# Molecular recognition of a Balneolales copper-binding protein by a minibinder

The target was a copper-binding protein from Balneolales, or possibly one domain of it. The site in question spanned several strands, their neighbouring loops and a short helical stretch.

Target sequence: MTHNRLLPLLLFAFLPFSFASCGEKEPAAADEVYEVRGRYLSTDMRGESISVVHETIPDVMNAMRMSLRIDDPTVSDGLQTGDVIRFDMVRTEAGWYARNIEVLPPETELDLPENLQDVGLPQ

Starting minibinder, 78 residues: MDDEEQDFEFYFDEEEAIKLLRFAKRFAKKYDVKYYFYVEDGGVVVTFYFPDKKPDEASDIFFEFLKEFNKYLKEEEE

Here is the predicted structure of the unmutated complex.
């Protein structure tokens, strides 16, 4: 009874898996994206970056003023100093970007430290 | 240097500023980067700039500073 198991099933036992190593490699250097709110201050003279004061990003960075690149000069079209915005802050190999900028109602209250509350506002 | 420079500007209240300046000095020496600071209405503004570094390299250095600084701030709150 035990002998018929020895049939040399030809195996297609070479199921090669390609394990090719897929995926090994290093951490995907996926861009890091954070949805933040802030106040737009200005666009630089070349239209390549904007300056904003943004709210704290928990576990990432404190509220601060920061220069953020934009993908093209039209990204900041229609923004005025003091506009309250929501945007994606994106870290890439080329630097930090502001993307998907949306102007919020002007009465939106930002949660900023007292020292940042008036940055970008006229007296 | 008018172009690919990525700088980062911090604004902190007075209590955090002492901690920030301590870290800024160490950070600038560790990575050979430049910074300046000034006092502005109830706080301190510190700007790091990276005259000889590409944007991605500058971002890596800055992000590491932020991680170390935030850890330091949390330890001080305990």
């Amino acid at each position: 009874m035990t002998h018929n198991r020895l049939l040399p099933l030809l195996l297609f036992a070479f199921l090669p898996f390609s394990f090719a190593s897929c995926g090994e490699k290093e951490p995907a250097a996926a861009d890091e994206v954070y949805e933040v709110r802030g106040r737009y201050l200005s666009t630089d003279m070349r239209g390549e970056s904007i300056s904003v004061v943004h709210e704290t990003i928990p576990d990432v960075m404190n509220a601060m003023r920061m220069s953020l690149r934009i993908d093209d000069p039209t990204v900041s079209d229609g923004l005025q100093t003091g506009d309250v915005i929501r945007f994606d802050m994106v870290r890439t190999e080329a630097g930090w970007y502001a993307r998907n900028i949306e102007v919020l109602p002007p009465e939106t209250e930002l949660d900023l430290p007292e020292n940042l509350q008036d940055v970008g506002l006229p007296q | 240097m008018d172009d690919e420079e990525q700088d980062f500007e911090f604004y902190f209240d007075e209590e955090e500023a002492i901690k920030l300046l301590r870290f800024a000095k160490r950070f600038a020496k560790k990575y050979d980067v430049k910074y300046y600071f000034y006092v502005e209405d109830g706080g301190v503004v510190v700007t790091f700039y990276f005259p000889d570094k590409k944007p991605d390299e500058a971002s890596d250095i800055f992000f590491e500073f932020l991680k170390e600084f935030n850890k330091y701030l949390k330890e001080e709150e305990e």

Every structure and outcome here was computed, and none was confirmed by experiment. The starting binder had no reliable placement on the target. Each step mutated the working design, meaning the best binder so far, and was judged against it.

## The binder's first two strands and second helix

Step 1 put glutamine in place of loop residue Asp13 and, in the second helix, phenylalanine in place of Pro55 and lysine in place of Asp60. The predicted binding verdict: worsened. Neither version docked convincingly, so contacts offered no explanation.

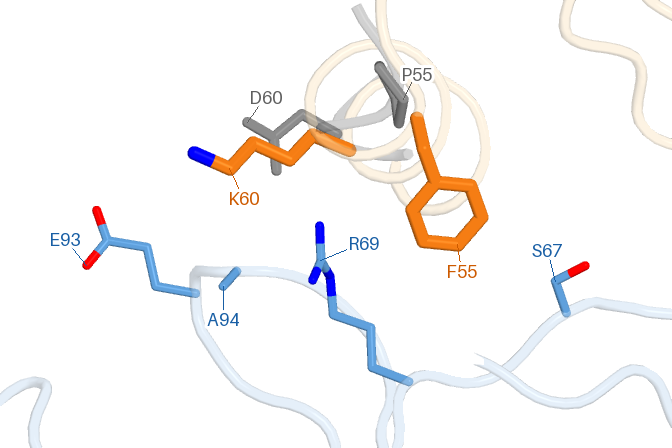
Phenylalanine in place of Pro55 and lysine in place of Asp60 near target Arg69 and Glu93, the old binder overlaid on the new pose, with old side chains gray, new ones orange and target residues blue. In every panel, a dashed line is a polar contact in that particular model; the discussion ignores those that don't recur across predictions.

Step 2 put aspartate in place of Glu9 and isoleucine in place of Phe12 in the first strand, and aspartate in place of Glu40 in the second. Set against the working design, this variant was a weaker predicted binder. It too lacked a dependable pose, and the starting sequence stayed.

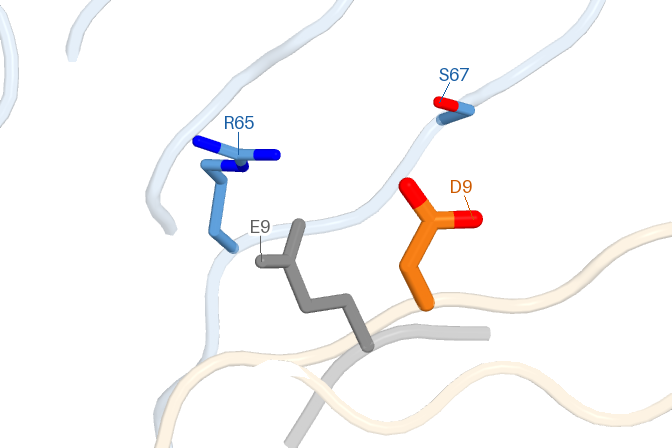
Aspartate in place of Glu9, with target Arg65 and Ser67.

In step 3, the binder bearing tyrosine in place of Phe12, arginine in place of Pro55 and tyrosine in place of Asn70 was predicted to stick better than the working design. A defined pose emerged. Tyr70, in the second helix, lay against the target loop from Pro58 to Asn62 and hydrogen-bonded to its Asp59 backbone. Tyr12 only grazed the target, and Arg55 found no steady partner. Tyr70 seemed the likeliest contributor, though it was never tested alone. All three mutations were kept.

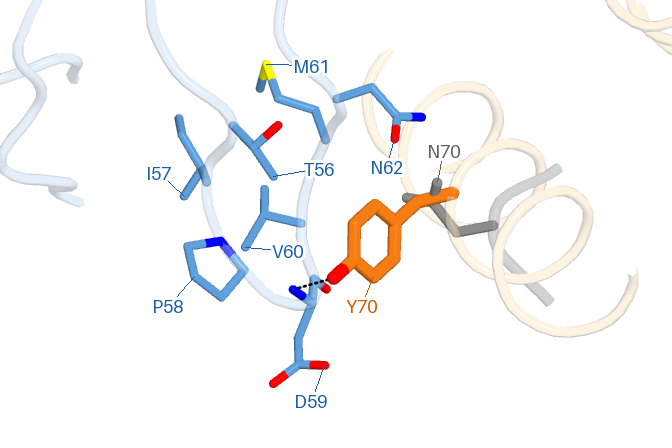
Tyrosine in place of Asn70, with the target loop from Thr56 to Asn62.

## The binder's loops and the start of its second helix

In step 4, glutamine in place of Asp13 left the binder stronger in the prediction, and was adopted. Both side chains merely brushed target Asn115, so the contacts did not explain the gain.

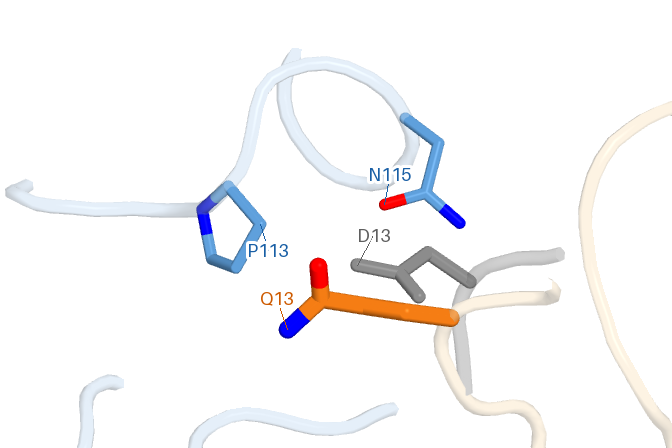
Glutamine in place of Asp13, with target Pro113 and Asn115.

Step 5 put lysine in place of Gln13, valine in place of loop residue Gly42 and tyrosine in place of Arg55. The predicted verdict: greatly improved. Lys13 still only brushed target Asn115, and Val42 kept the glycine's backbone hydrogen bond to that residue. Unlike the arginine, Tyr55 nestled against target Arg69, Gly95 and Tyr97 and hydrogen-bonded to the target's Trp96 backbone. Binder Asp56 and Lys67 also gained packing, on target Ala94 and Trp96 respectively. This became the working design.

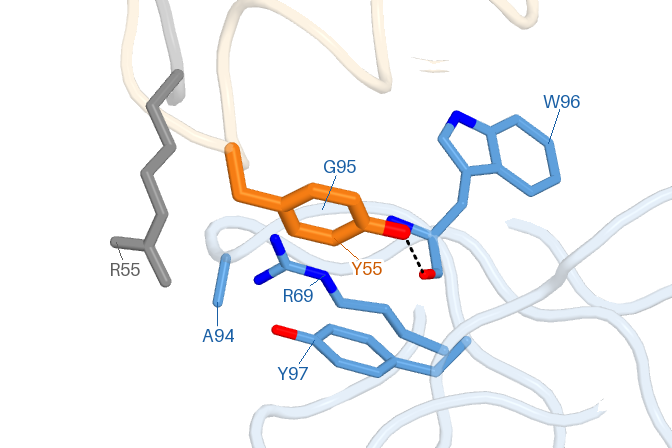
Tyrosine in place of Arg55, with target Arg69 and Ala94 to Tyr97.

Step 6 put arginine in place of Tyr55 and glutamate in place of Ser59, a turn further along the helix. This variant was a far weaker predicted binder than the working design. Glu59 kept the serine's contacts with target Trp96 and added a salt bridge to target Arg69. However, the tyrosine's contacts vanished, and binder Phe63 lost touch with target Leu68 and Met89. The new ion pair evidently did not compensate.

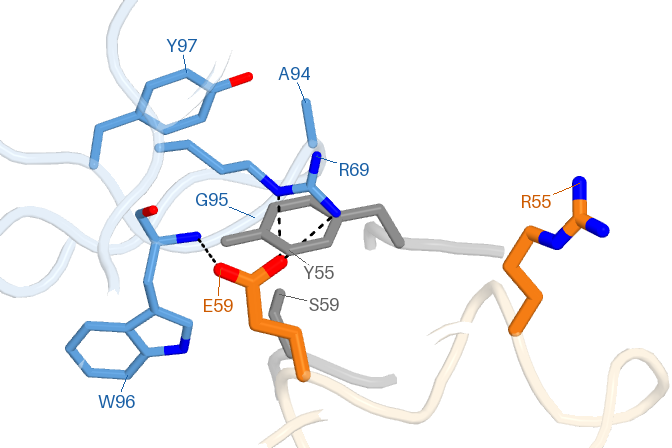
Glutamate in place of Ser59 and arginine in place of Tyr55, with target Arg69 and Ala94 to Tyr97.

In step 7, the binder bearing arginine in place of loop residue Glu4, isoleucine in place of first-strand Tyr11 and arginine in place of Tyr55 was predicted to stick far worse. No reliable pose remained. Glu4 had formed a salt bridge with target Arg69, and Tyr11 had rested on target Arg65. Two new positive charges where the binder had met Arg69 were a plausible liability.

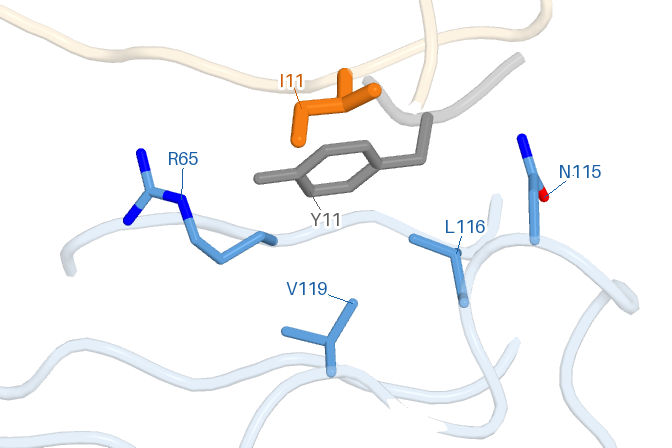
Isoleucine in place of Tyr11, overlaid on the earlier pose, with target Arg65, Asn115 and Leu116.

In step 8, leucine in place of Glu16, glycine in place of Asp41 and arginine in place of Tyr55 left a much weaker predicted binder, again without a settled pose. The two loop acids had made no lasting target contacts, which cast suspicion on position 55.

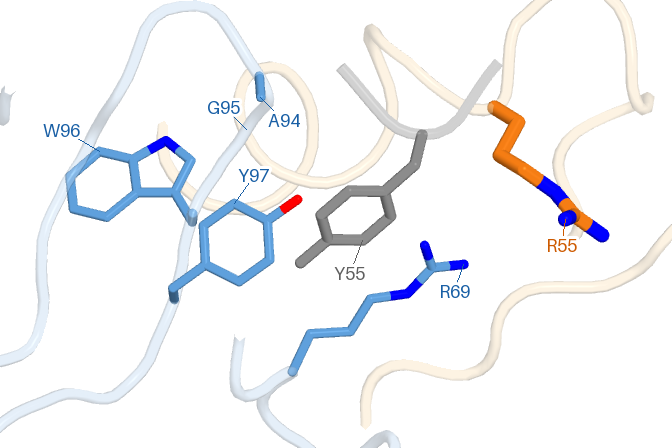
Arginine in place of Tyr55, overlaid on the earlier pose, with target Arg69 and Ala94 to Tyr97.

Step 9 put arginine in place of Tyr55 and changed nothing else. The predicted verdict: greatly worsened. The ring's packing and hydrogen bond gave way to a positive charge near target Arg69. Binder Asp56 left target Ala94, and binder Ser59 lost its packing and backbone bond at target Trp96, though it formed another hydrogen bond there. This isolated mutation showed how much Tyr55 mattered, probably because its flat ring and hydroxyl seated this end of the helix, where arginine risked repulsion.

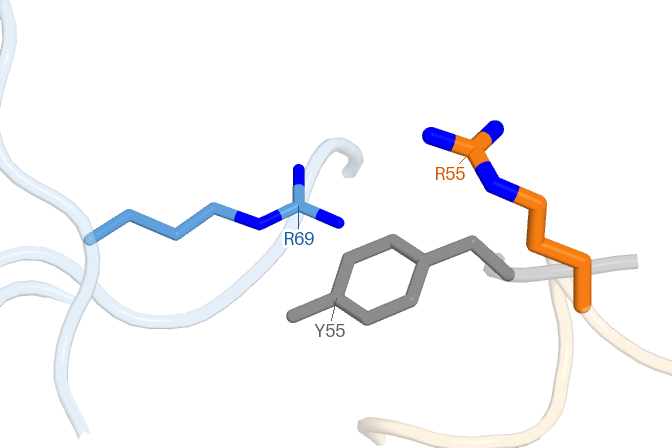
Arginine in place of Tyr55 beside target Arg69, the old binder overlaid on the new pose.

Step 10 put arginine in place of Tyr55, alanine in place of Asp56 and alanine in place of Glu76, all in the second helix. The variant was a far weaker predicted binder than the working design. Arg55 had no steady partner, Ala56 only skimmed target Glu93 where the aspartate had packed on target Ala94, and position 76 remained uninvolved. Binder Asp60 also lost its hydrogen bond to target Trp96. Losing the tyrosine could have sufficed to explain the result.

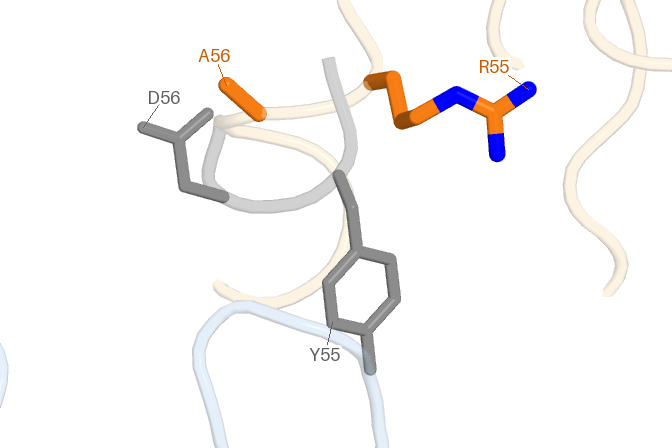
Arginine in place of Tyr55 and alanine in place of Asp56, the old binder overlaid on the new pose, with no target residue near enough to draw.

## The paired strands and the hydrophobic patch

In step 11, the binder bearing tryptophan in place of Phe8, tryptophan in place of Glu9 and tyrosine in place of Ser59 was predicted to stick far worse. Both tryptophans leaned on target Arg65, but Glu9's salt bridge and backbone hydrogen bond to that residue disappeared. Tyr59 reached target Met66, Leu68 and Trp96 yet lacked the serine's hydrogen bond, and binder Tyr55 and Phe63 lost some packing. The added bulk may have displaced better-fitting neighbours.

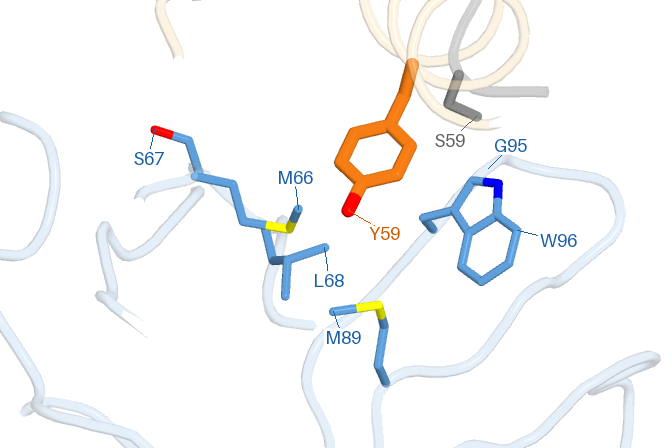
Tyrosine in place of Ser59, with target Met66, Leu68, Met89 and Trp96.

In step 12, arginine in place of Glu4, aspartate in place of Glu9 and asparagine in place of second-helix Lys67 left a much weaker predicted binder with no trustworthy pose. The original residues had formed salt bridges with target Arg69, Arg65 and Glu32 respectively, and Lys67 had also packed on target Val60 and Trp96. One charge was reversed, one shortened in reach and one removed, so no single cause could be assigned.

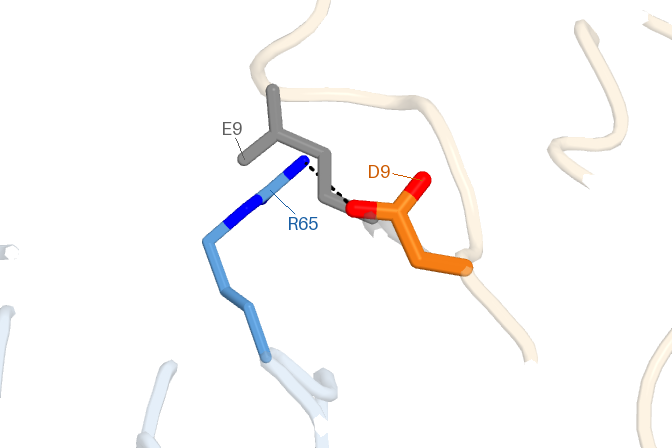
Aspartate in place of Glu9, with target Arg65.

Step 13 put isoleucine in place of Phe10, arginine in place of Tyr55 and aspartate in place of Ser59. The predicted verdict: greatly worsened. Phe10 had packed on target Met64 and the other two had bonded to the target's Trp96 backbone, but the variant had no clear pose. With Arg55 present, the other mutations could not be judged.

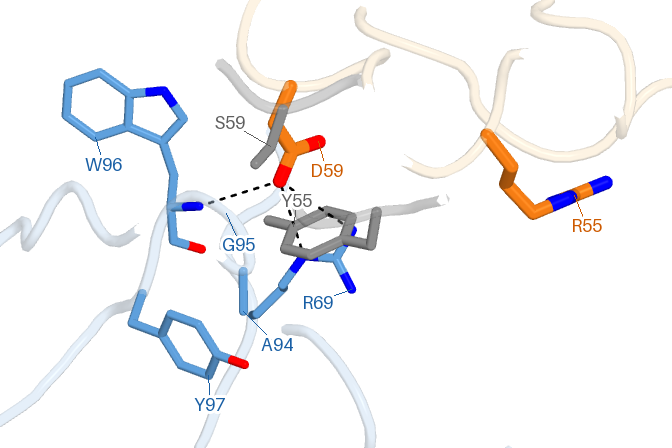
Aspartate in place of Ser59 and arginine in place of Tyr55, with target Arg69 and Ala94 to Tyr97.

Step 14 put isoleucine in place of both Tyr11 and second-helix Phe63. This variant was predicted to bind about as well as the working design, which was retained. Ile11 still packed on target Arg65 and added a backbone-to-backbone hydrogen bond with it. Phe63 had covered target Met61, Met66, Leu68, Met89 and Trp96, whereas the smaller Ile63 reached only Met61 and Trp96. Better strand pairing may have offset the reduced packing.

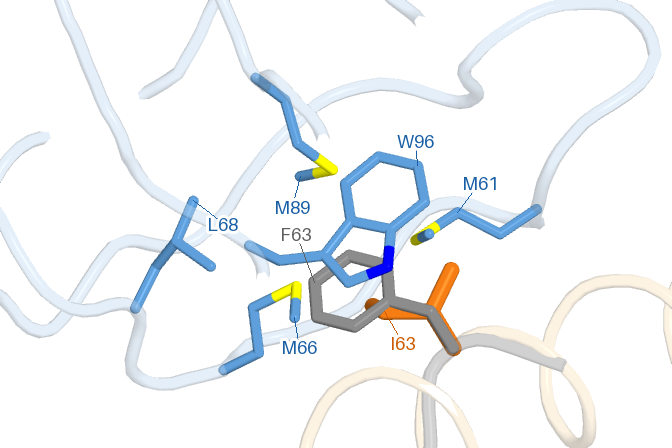
Isoleucine in place of Phe63, with target Met61, Met66, Leu68, Met89 and Trp96.

In step 15, the binder bearing arginine in place of Glu4, leucine in place of Tyr11 and histidine in place of Phe63 was predicted to stick far worse. It had no dependable pose. Polar histidine probably suited the methionine-rich patch poorly, but reversing the charge that had paired with target Arg69 was also a possible cause.

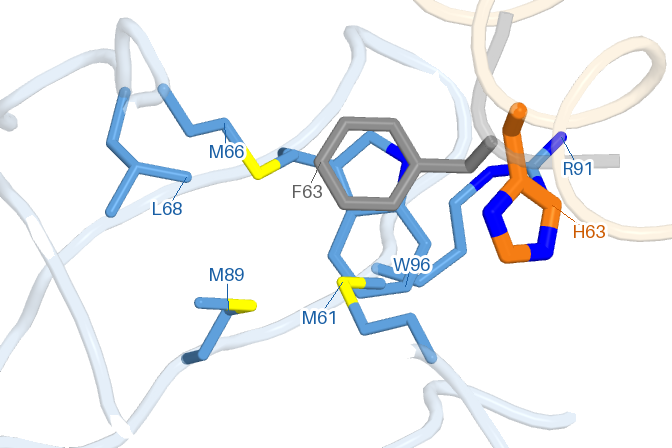
Histidine in place of Phe63, with target Met61, Met66, Leu68, Met89 and Trp96.

In step 16, alanine in place of Tyr11 and serine in place of Asp56 left a stronger predicted binder, and both were kept. Ala11 preserved the packing on target Arg65 and, like isoleucine before it, added a backbone hydrogen bond. Ser56 packed on target Ala94 as the aspartate had. Binder Phe10 gained contact with target Met66, and binder Glu40 formed a salt bridge with target Arg65. Removing the large ring may have let the strands settle together, although neither mutation was tested alone.

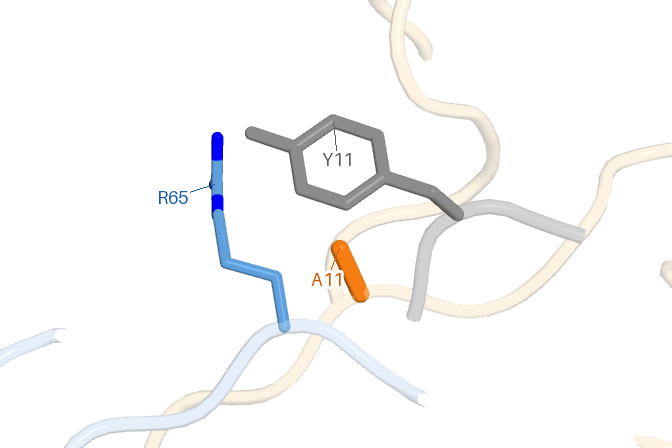
Alanine in place of Tyr11 beside target Arg65, the old binder overlaid on the new pose.

## The interface as a whole

The design from step 16 was the best overall, with a confidently modelled interface and far better predicted binding than the start. It carried Ala11, Tyr12, Lys13, Val42, Tyr55, Ser56 and Tyr70.

Final sequence: MDDEEQDFEFAYKEEEAIKLLRFAKRFAKKYDVKYYFYVEDVGVVVTFYFPDKKYSEASDIFFEFLKEFYKYLKEEEE

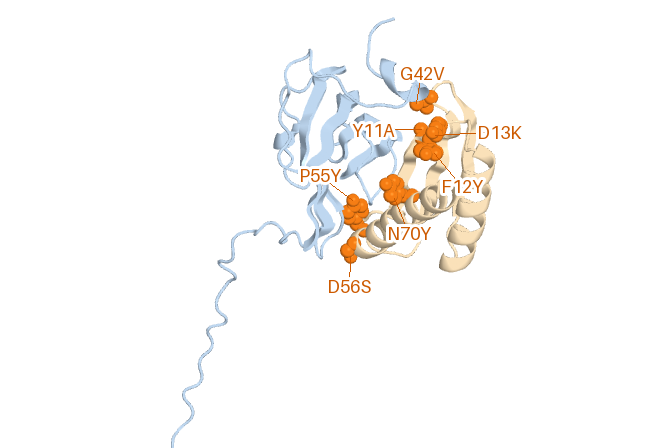
The final complex, with the target pale blue, the binder pale orange and side chains differing from the start as orange spheres.

Along the binder's second helix, the predictions favored tyrosine at 55, the best-supported choice, to pack on target Arg69, Gly95 and Tyr97. They also favored a small hydrogen-bonding residue at 59 beside target Trp96, hydrophobic residues at 63 and 66 over the target's methionines, and tyrosine at 70 against the target's Pro58 to Asn62 loop.

Along the binder's first strand, they favored backbone pairing with target Arg65 and Ser67, with phenylalanine at 10 and a small residue at 11. Complementary charges ringed this core: binder Glu9 and Glu40 met target Arg65, binder Asp60 met target Arg91, and binder Lys67 met target Glu32.

The clearest thing to avoid was arginine in place of Tyr55. Arginine at 4, bulk or negative charge at 59, histidine at 63 and changes to Glu9 or Lys67 also accompanied weaker predicted binding, though only in combination with other mutations.